Interviewer: The starting design is a nanobody against a Nudix hydrolase domain-containing protein.

The target sequence, possibly a single domain, is: MTEFDIGEFFIHGEARDVAGEFQAVIVLRAKPPLRSLSHHQVARDRWFKTAELAEAAAREAALALKQAVDQGALEP

The starting nanobody is: QLQLVESGGGLVQAGGSMRLSCAASRNGDLDFVGWHRQAPGKQRELVAKIYDGVINYADSVKGRFTISRDNTKNTVYLQMNSLKVEDTAVYYCAAINVSDVKPYWGQGTQVTVSS

The two are predicted to dock like this:
């Protein structure tokens, strides 16, 4: 599992199985002392035939979120 | 497409208070929101953020500024108390919509703190 550090959270991508098709999902895991987990579907206009395809898309989105946090929305 | 509308800026005397608002065009678009500021001749800096419910502040504003979110109005606020001349800047709200992983910026609102 590849995790990215965005300060308050570790984030990673997962595949979610929905009736034999797969969704791409980003998981946000809060760092201690917080204990929250949240899931956000990404690439909502795409469906994936395999878990591997969904996970790859989710990993790409997680990296993009980290890059946006590090460079785009929060830095000059 | 997400649109951010900022309001609340203006002129205020040092020691005073002011509240900025950032309203989003869609419910749920405010999962990752930050307030930034840019003073003339300086780099833009993060002031406060609320990411998936977790709040952080720049050291220069801790104890004076409070970020909050009203989910019923899809709006994020920055309450600024004990304002200093050094707080003078254009304030921008920025959001990241997790679903499309794109940053969005407001147009900015001027805050001027006079002595």
């Amino acid at each position: 599992m590849t995790e990215f550090d965005i300060g308050e959270f570790f984030i990673h991508g997962e595949a979610r199985d929905v009736a034999g098709e797969f969704q791409a999902v980003i998981v946000l895991r809060a760092k201690p002392p917080l204990r929250s987990l949240s899931h956000h579907q990404v690439a909502r206009d795409r469906w994936f035939k395999t878990a591997e395809l969904a996970e790859a898309a989710a990993r790409e989105a997680a990296l993009a979120l980290k890059q946006a946090v590090d460079q785009g929305a929060l830095e000059p | 497409q997400l649109q951010l509308v900022e309001s609340g800026g203006g002129l205020v005397q040092a020691g005073g208070s002011m509240r900025l608002s950032c309203a989003a065009s869609r419910n749920g678009d405010l999962d990752f929101v930050g307030w930034h500021r840019q003073a003339p001749g300086k780099q833009r800096e993060l002031v406060a953020k609320i990411y998936d419910g977790v709040i952080n502040y720049a050291d220069s504003v801790k104890g004076r500024f409070t970020i909050s979110r009203d989910n019923t109005k899809n709006t994020v606020y920055l309450q600024m108390n004990s304002l200093k001349v050094e707080d003078t800047a254009v304030y921008y709200c920025a959001a990241i919509n997790v679903s499309d992983v794109k940053p969005y910026w407001g147009q900015g609102t001027q805050v001027t703190v006079s002595s």

How does it sit?

Designer: Every structure and binding verdict here comes from computation, not experiment. Numbering is sequential along each chain, without an antibody scheme.

In CDR1, Phe32 rests on target Ile6 and Leu28. CDR2 gathers around target Glu8 and Phe9, with binder Lys49 forming a salt bridge to that glutamate. CDR3 lays Ile96 and Val101 against a target helix, while its Val98 meets target His40 and its Ser99 hydrogen-bonds to target Arg44.

Interviewer: With that as the parent sequence, what comes of Asp52 to Tyr and Asn56 to Ala in CDR2?

Designer: The predicted effect is negative. The edits remove side chains that hydrogen-bond to target Ser38 and Glu8, respectively. The variant cannot be placed reliably, so its contacts offer no explanation.

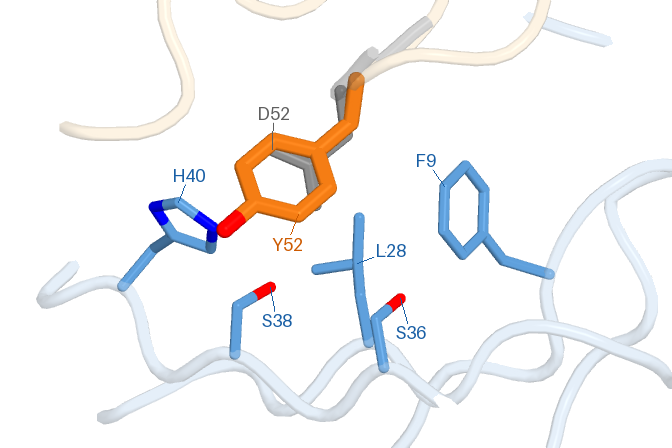
Asp52 to Tyr near target Phe9, Leu28 and Ser38, with the old side chain gray, the new one orange and target residues blue. The close-ups each come from a single predicted structure, whose polar contacts are dashed; a bond that most other predictions lack is treated as absent in the text.

Interviewer: What about Asn56 to Gly with Ser99 to Thr?

Designer: That step has a negative predicted effect. Glycine gives up the hydrogen bond to target Glu8, and threonine leans on target Arg44 without serine's hydrogen bond. Either loss could be responsible.

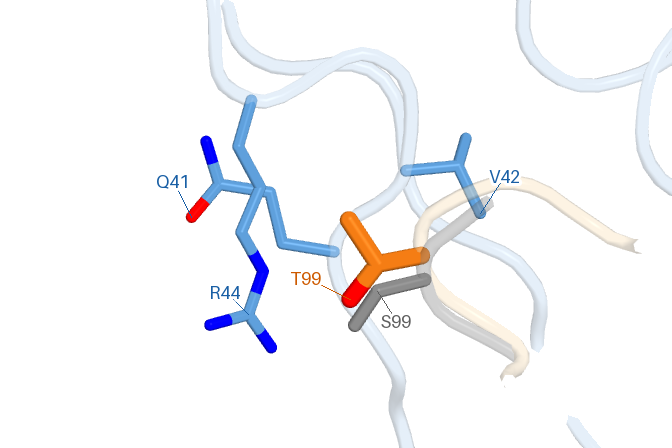
Ser99 to Thr beside target Gln41, Val42 and Arg44.

Interviewer: And Phe32 to Trp alone?

Designer: The prediction is negative. The larger ring may not fit where phenylalanine meets target Ile6 and Leu28, though without a dependable model of the complex that is a guess.

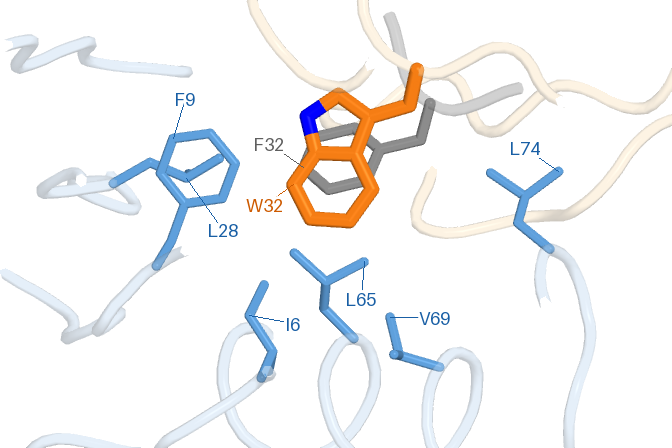
Phe32 to Trp among target Ile6, Leu28, Leu65 and Val69.

Interviewer: How do Tyr51 to Leu and Gly53 to Glu fare in CDR2?

Designer: Their predicted effect is about neutral, so the parent sequence stays. Tyrosine only grazes the target, whereas leucine settles against target Phe9 and Leu74. Position 53 makes no lasting contact either way. CDR3 gains some packing, but binder Val54 leaves target Leu34.

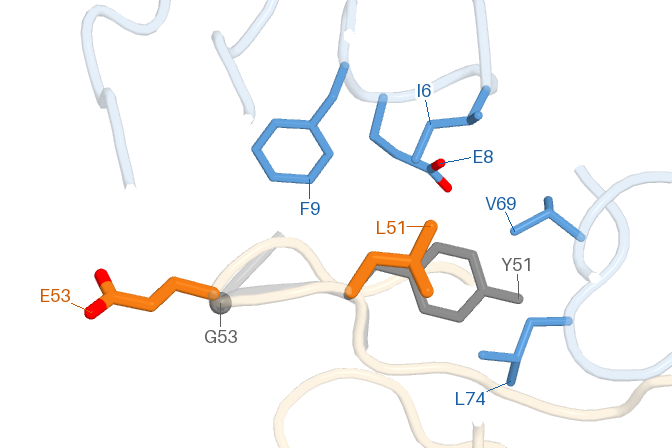
Tyr51 to Leu and Gly53 to Glu, with target Glu8, Phe9 and Leu74.

Interviewer: What of Asn56 to Tyr with Ala94 to Tyr?

Designer: Again the prediction is roughly neutral, and neither is kept. Tyr94 in CDR3 reaches the backbone of target Ala68 and Gly72, making hydrogen bonds that alanine lacks. Tyr56 loses the bond to target Glu8, so gain and loss may cancel.

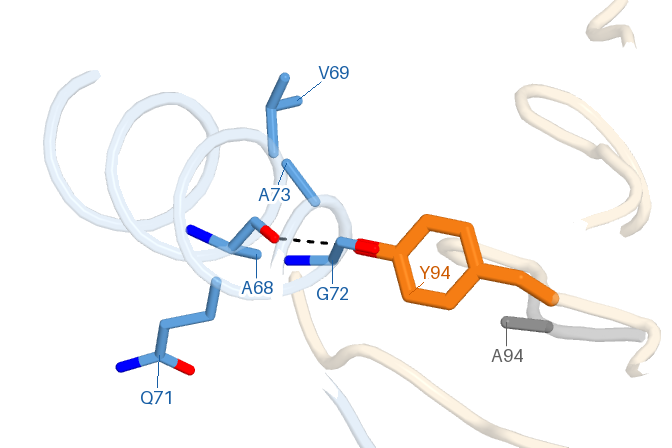
Ala94 to Tyr near target Ala68 and Gly72.

Interviewer: Suppose the edits are Val54 to Trp and Val101 to Leu.

Designer: The predicted effect is negative. In CDR2, Trp54 keeps target Phe9 and Leu34 but loses Glu8. Along the helix, Leu101 keeps target Ala64 and trades Leu65 for Ala61. Extra bulk seems to displace contacts here.

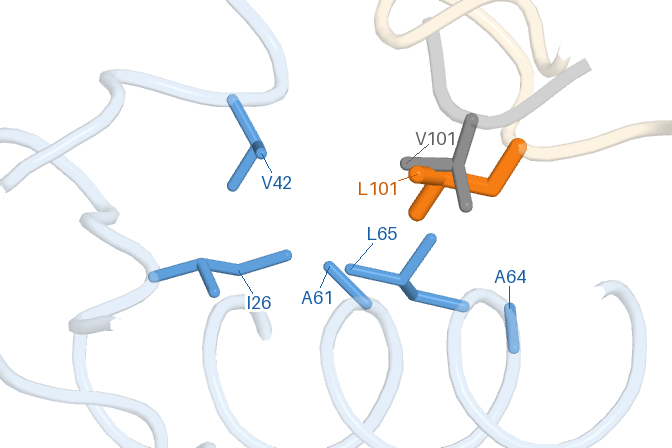
Val101 to Leu against target Ala61, Ala64 and Leu65.

Interviewer: And Tyr51 to Phe with Asp52 to Arg?

Designer: The pair comes out negative in the prediction. Phe51 packs more fully against target Glu8, Phe9, Val69 and Leu74, and Arg52 retains aspartate's partners despite reversing the charge. The contacts don't account for the decline.

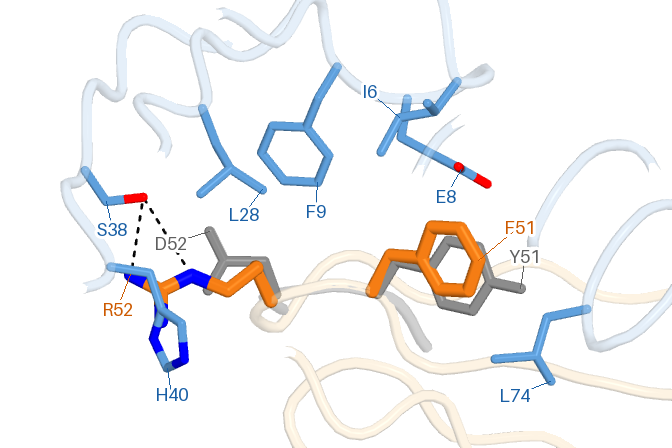
Asp52 to Arg and Tyr51 to Phe, with target Phe9, Leu28, Ser38 and Leu74.

Interviewer: What does Val54 to Lys do?

Designer: Its predicted effect is negative. Valine lies against target Glu8, Phe9 and Leu34, a partly oily patch that may suit a compact hydrophobic residue better than a long, charged one. No trustworthy arrangement emerges for the lysine variant.

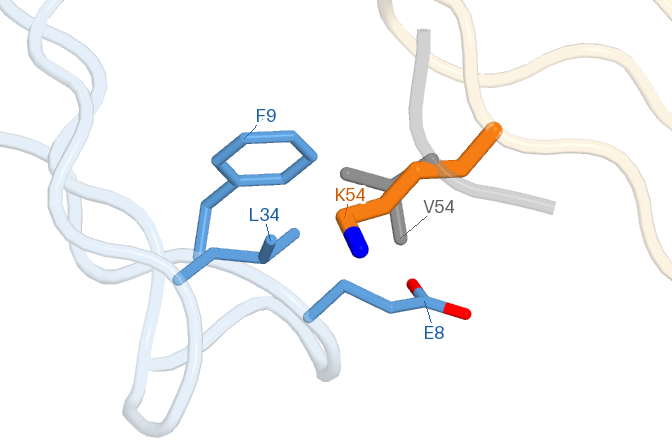
Val54 to Lys beside target Glu8, Phe9 and Leu34.

Interviewer: How about Phe32 to Ile with Asp52 to Tyr?

Designer: The computed effect is negative. Ile32 loses the ring's packing on target Ile6 and Leu28, and position 52 switches its hydrogen bond from target Ser38 to His40. Despite gains elsewhere, binder Lys49 also loses its salt bridge. Neither edit can be singled out.

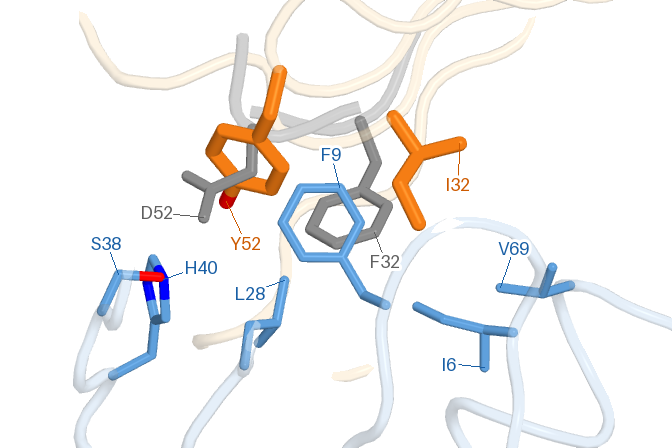
Asp52 to Tyr and Phe32 to Ile, with target Ile6, Leu28, Ser38 and His40.

Interviewer: And Phe32 to Ile with Pro103 to Leu?

Designer: The predicted effect is positive, and both edits enter the parent sequence. In CDR3, proline has no steady partner, but leucine reaches target Gln71 and Gly72, plausibly covering more of the helix. Ile32 touches the target only lightly. Binder His36, in the framework, gains a hydrogen bond to the backbone of target Gly72. Binder Tyr51 takes over target Phe9 and Leu28 from Asp52, which also loses its bond to target Ser38. The credit belongs to the pair.

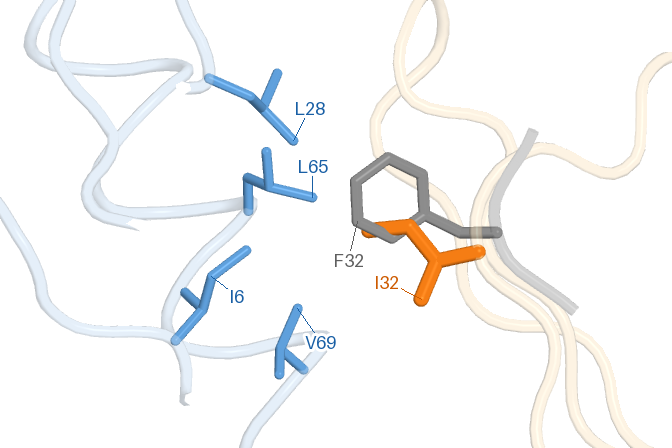
Phe32 to Ile among target Ile6, Leu28, Leu65 and Val69.

Interviewer: From there, what follows Asp52 to Leu and Leu103 to Ser?

Designer: A negative predicted effect. Small, polar serine lets go of target Gln71 and Gly72. Leu52 cannot make the hydrogen bond that aspartate now has with target Ser36, and binder Tyr51 loses its bonds to target Ser38 and His40.

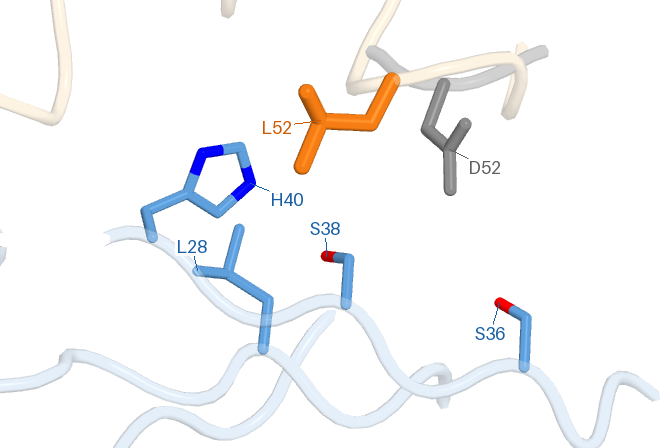
Asp52 to Leu near target Leu28, Ser36, Ser38 and His40.

Interviewer: What about Gly28 to Ala in CDR1, with Tyr51 to Leu?

Designer: This step is predicted to be negative. Binder position 28 stays off the interface. Leu51 contacts target Ile6 and Phe9 but gives up Leu28 and tyrosine's hydrogen bonds to Ser38 and His40. That may cost something, or alanine may restrict CDR1's shape.

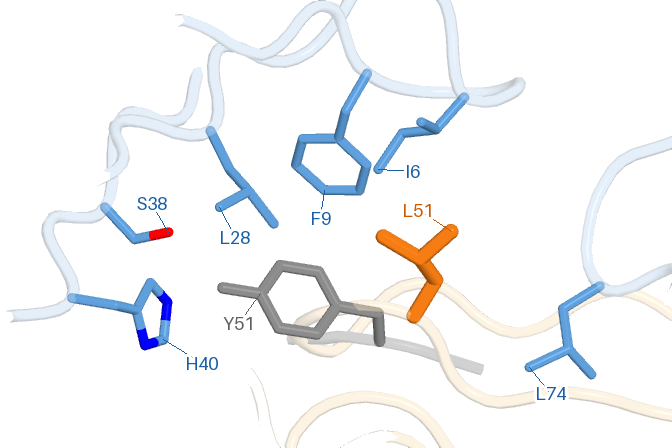
Tyr51 to Leu with target Ile6, Phe9, Ser38 and His40.

Interviewer: And Ile32 to Phe with Val98 to Ser?

Designer: Together they have a negative predicted effect. Valine nestles among target Ile26, His40 and Leu65, while serine merely skims the surface, suggesting that this site wants a hydrophobic group. Phe32 regains target Leu28, but binder Tyr51 loses both that residue and target Phe9.

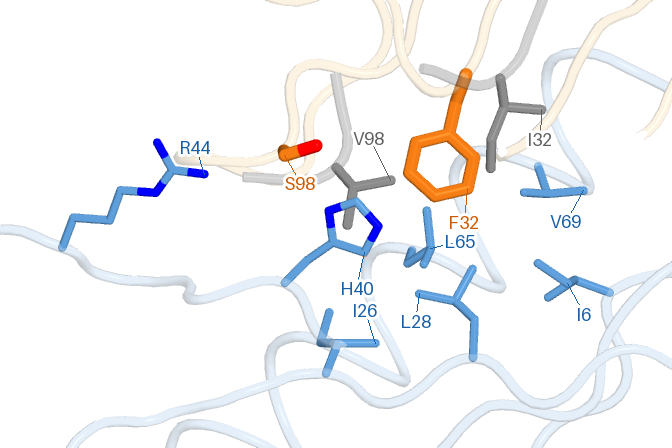
Val98 to Ser and Ile32 to Phe, with target Ile26, Leu28, His40 and Leu65.

Interviewer: What does Val98 to Ile do?

Designer: Its predicted effect is positive, and it joins the parent sequence. Isoleucine keeps target His40 and Leu65 and reaches Leu28 in place of Ile26. As a lone edit it earns the credit, probably because its extra carbon better fills the space between strands and helix.

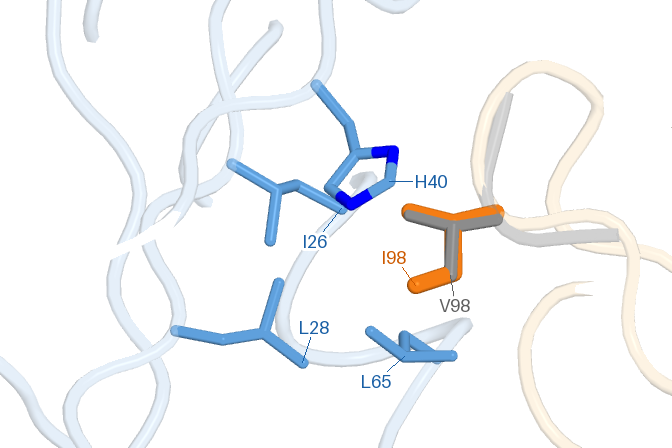
Val98 to Ile among target Ile26, Leu28, His40 and Leu65.

Interviewer: How do Asp31 to Asn and Leu103 to Asp fare?

Designer: The predicted effect is strongly negative. Position 31 in CDR1 just brushes target His40 either way. Asp103 abandons target Gln71 and Gly72, while binder Leu46 and Ile96 lose target Leu74 and Leu65, respectively. Replacing hydrophobic packing with a charge looks the likelier cause, though it isn't isolated.

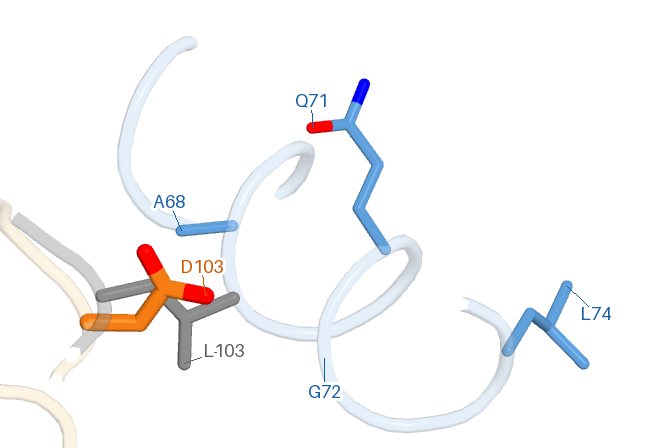
Leu103 to Asp near target Ala68, Gln71, Gly72 and Leu74.

Interviewer: And Tyr51 to Leu with Asp100 to Glu?

Designer: The prediction is positive, so the parent sequence takes both. Leu51 holds target Phe9 and Leu28 without tyrosine's hydrogen bonds, and binder Asp52 regains target Phe9, although the Lys49 salt bridge goes. Position 100 in CDR3 has no stable contact before or after, so the gain is not clearly explained. Leu51 has now appeared in neutral, negative and positive steps, which suggests that the accompanying edits matter.

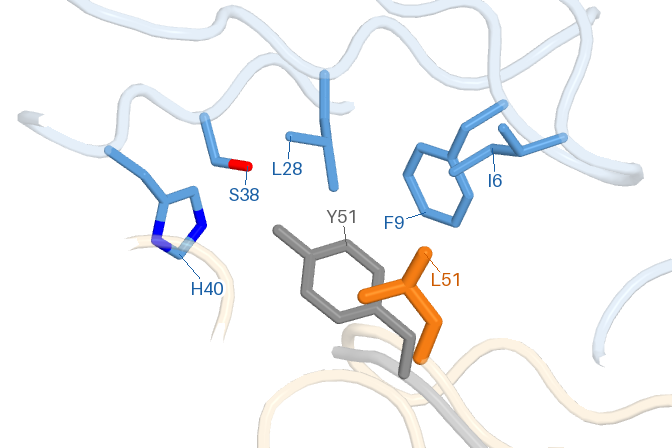
Tyr51 to Leu beside target Phe9, Leu28, Ser38 and His40.

Interviewer: What happens with Ser99 to Gly?

Designer: The predicted effect is about neutral, and serine stays. Glycine loses the hydrogen bonds to target Arg44 and the Gln41 backbone, keeping only glancing contact. Those bonds may contribute little overall, perhaps because water competes for them.

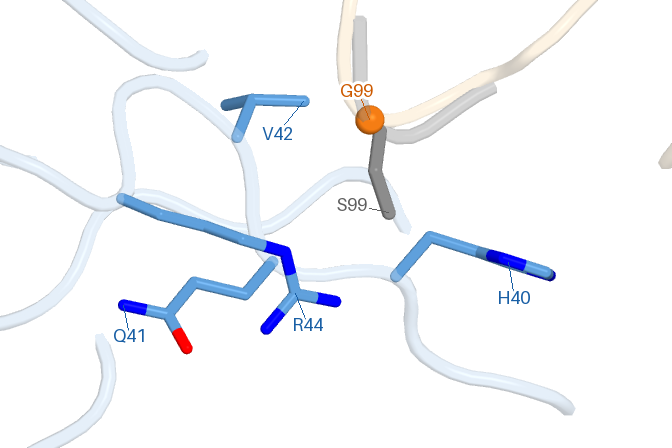
Ser99 to Gly near target Gln41, Val42 and Arg44.

Interviewer: And Asp52 to Phe with Ser99 to Met?

Designer: That has a large negative predicted effect. Phe52 lies against target Phe9, Leu28 and His40, and Met99 against target Arg44, but both forfeit hydrogen bonds. Binder Leu51 and Ile98 also lose target Leu28. Since glycine is tolerated at 99, crowding or the lost bond to target Ser38 seems likelier to blame than the loss of Ser99's bonds.

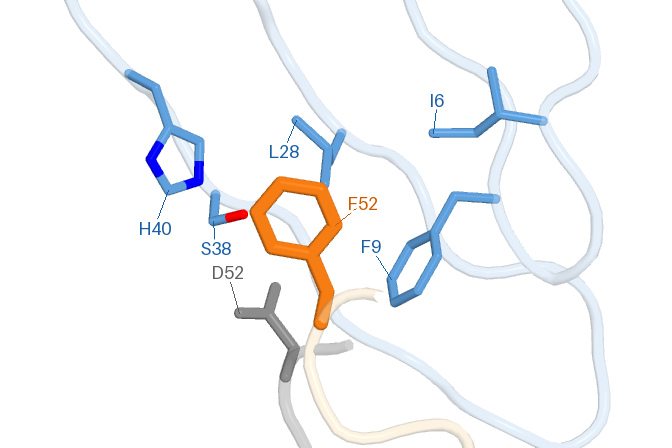
Asp52 to Phe with target Phe9, Leu28, Ser38 and His40.

Interviewer: What about Ile98 to Val with Leu103 to Ala?

Designer: The prediction is strongly negative. Val98 returns from target Leu28 to Ile26, and Ala103 touches target Ala68 instead of Gln71 and Gly72. Binder Ile32, Lys49 and Ile96 each lose a contact with target Leu74, so shortening both side chains appears to loosen the wider interface.

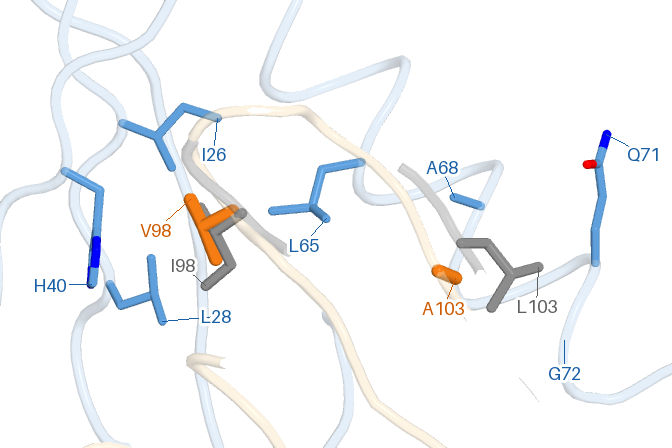
Ile98 to Val and Leu103 to Ala, with target Ile26, Leu28, Ala68, Gln71 and Gly72.

Interviewer: Which design is best overall?

Designer: The one carrying Phe32 to Ile, Tyr51 to Leu, Val98 to Ile, Asp100 to Glu and Pro103 to Leu. Against the start, their predicted effect is strongly positive, and the interface is modelled with confidence.

Its sequence is: QLQLVESGGGLVQAGGSMRLSCAASRNGDLDIVGWHRQAPGKQRELVAKILDGVINYADSVKGRFTISRDNTKNTVYLQMNSLKVEDTAVYYCAAINISEVKLYWGQGTQVTVSS

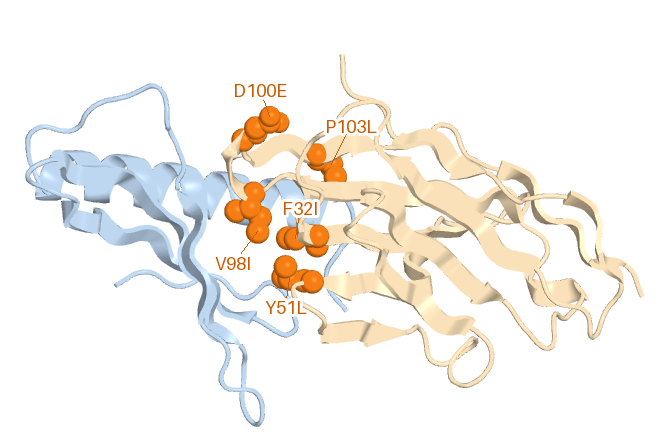
The whole final complex, with the target pale blue, the binder pale orange and side chains that differ from the start as orange spheres.

Interviewer: So what does this target want from a binder?

Designer: The predictions favor medium-sized, branched hydrophobic side chains across its strands and helix. The clearest case is Ile98, between target Leu28, His40 and Leu65. Leu103 covers target Gln71 and Gly72, and every step replacing it is negative, though each includes another edit. Binder Ile96 and Val101 line the helix, Leu51 and Val54 meet target Phe9, and binder Ile32, His36 and Leu46 help surround target Leu74.

Among polar positions, the predictions favor keeping Asp52 facing target Ser38 and Asn56 facing target Glu8, with a small serine or glycine at binder position 99. They argue against tryptophan at 32 and lysine at 54 and, on the weaker evidence of paired edits, against bulky replacements at 52 and small or polar ones at 98 and 103.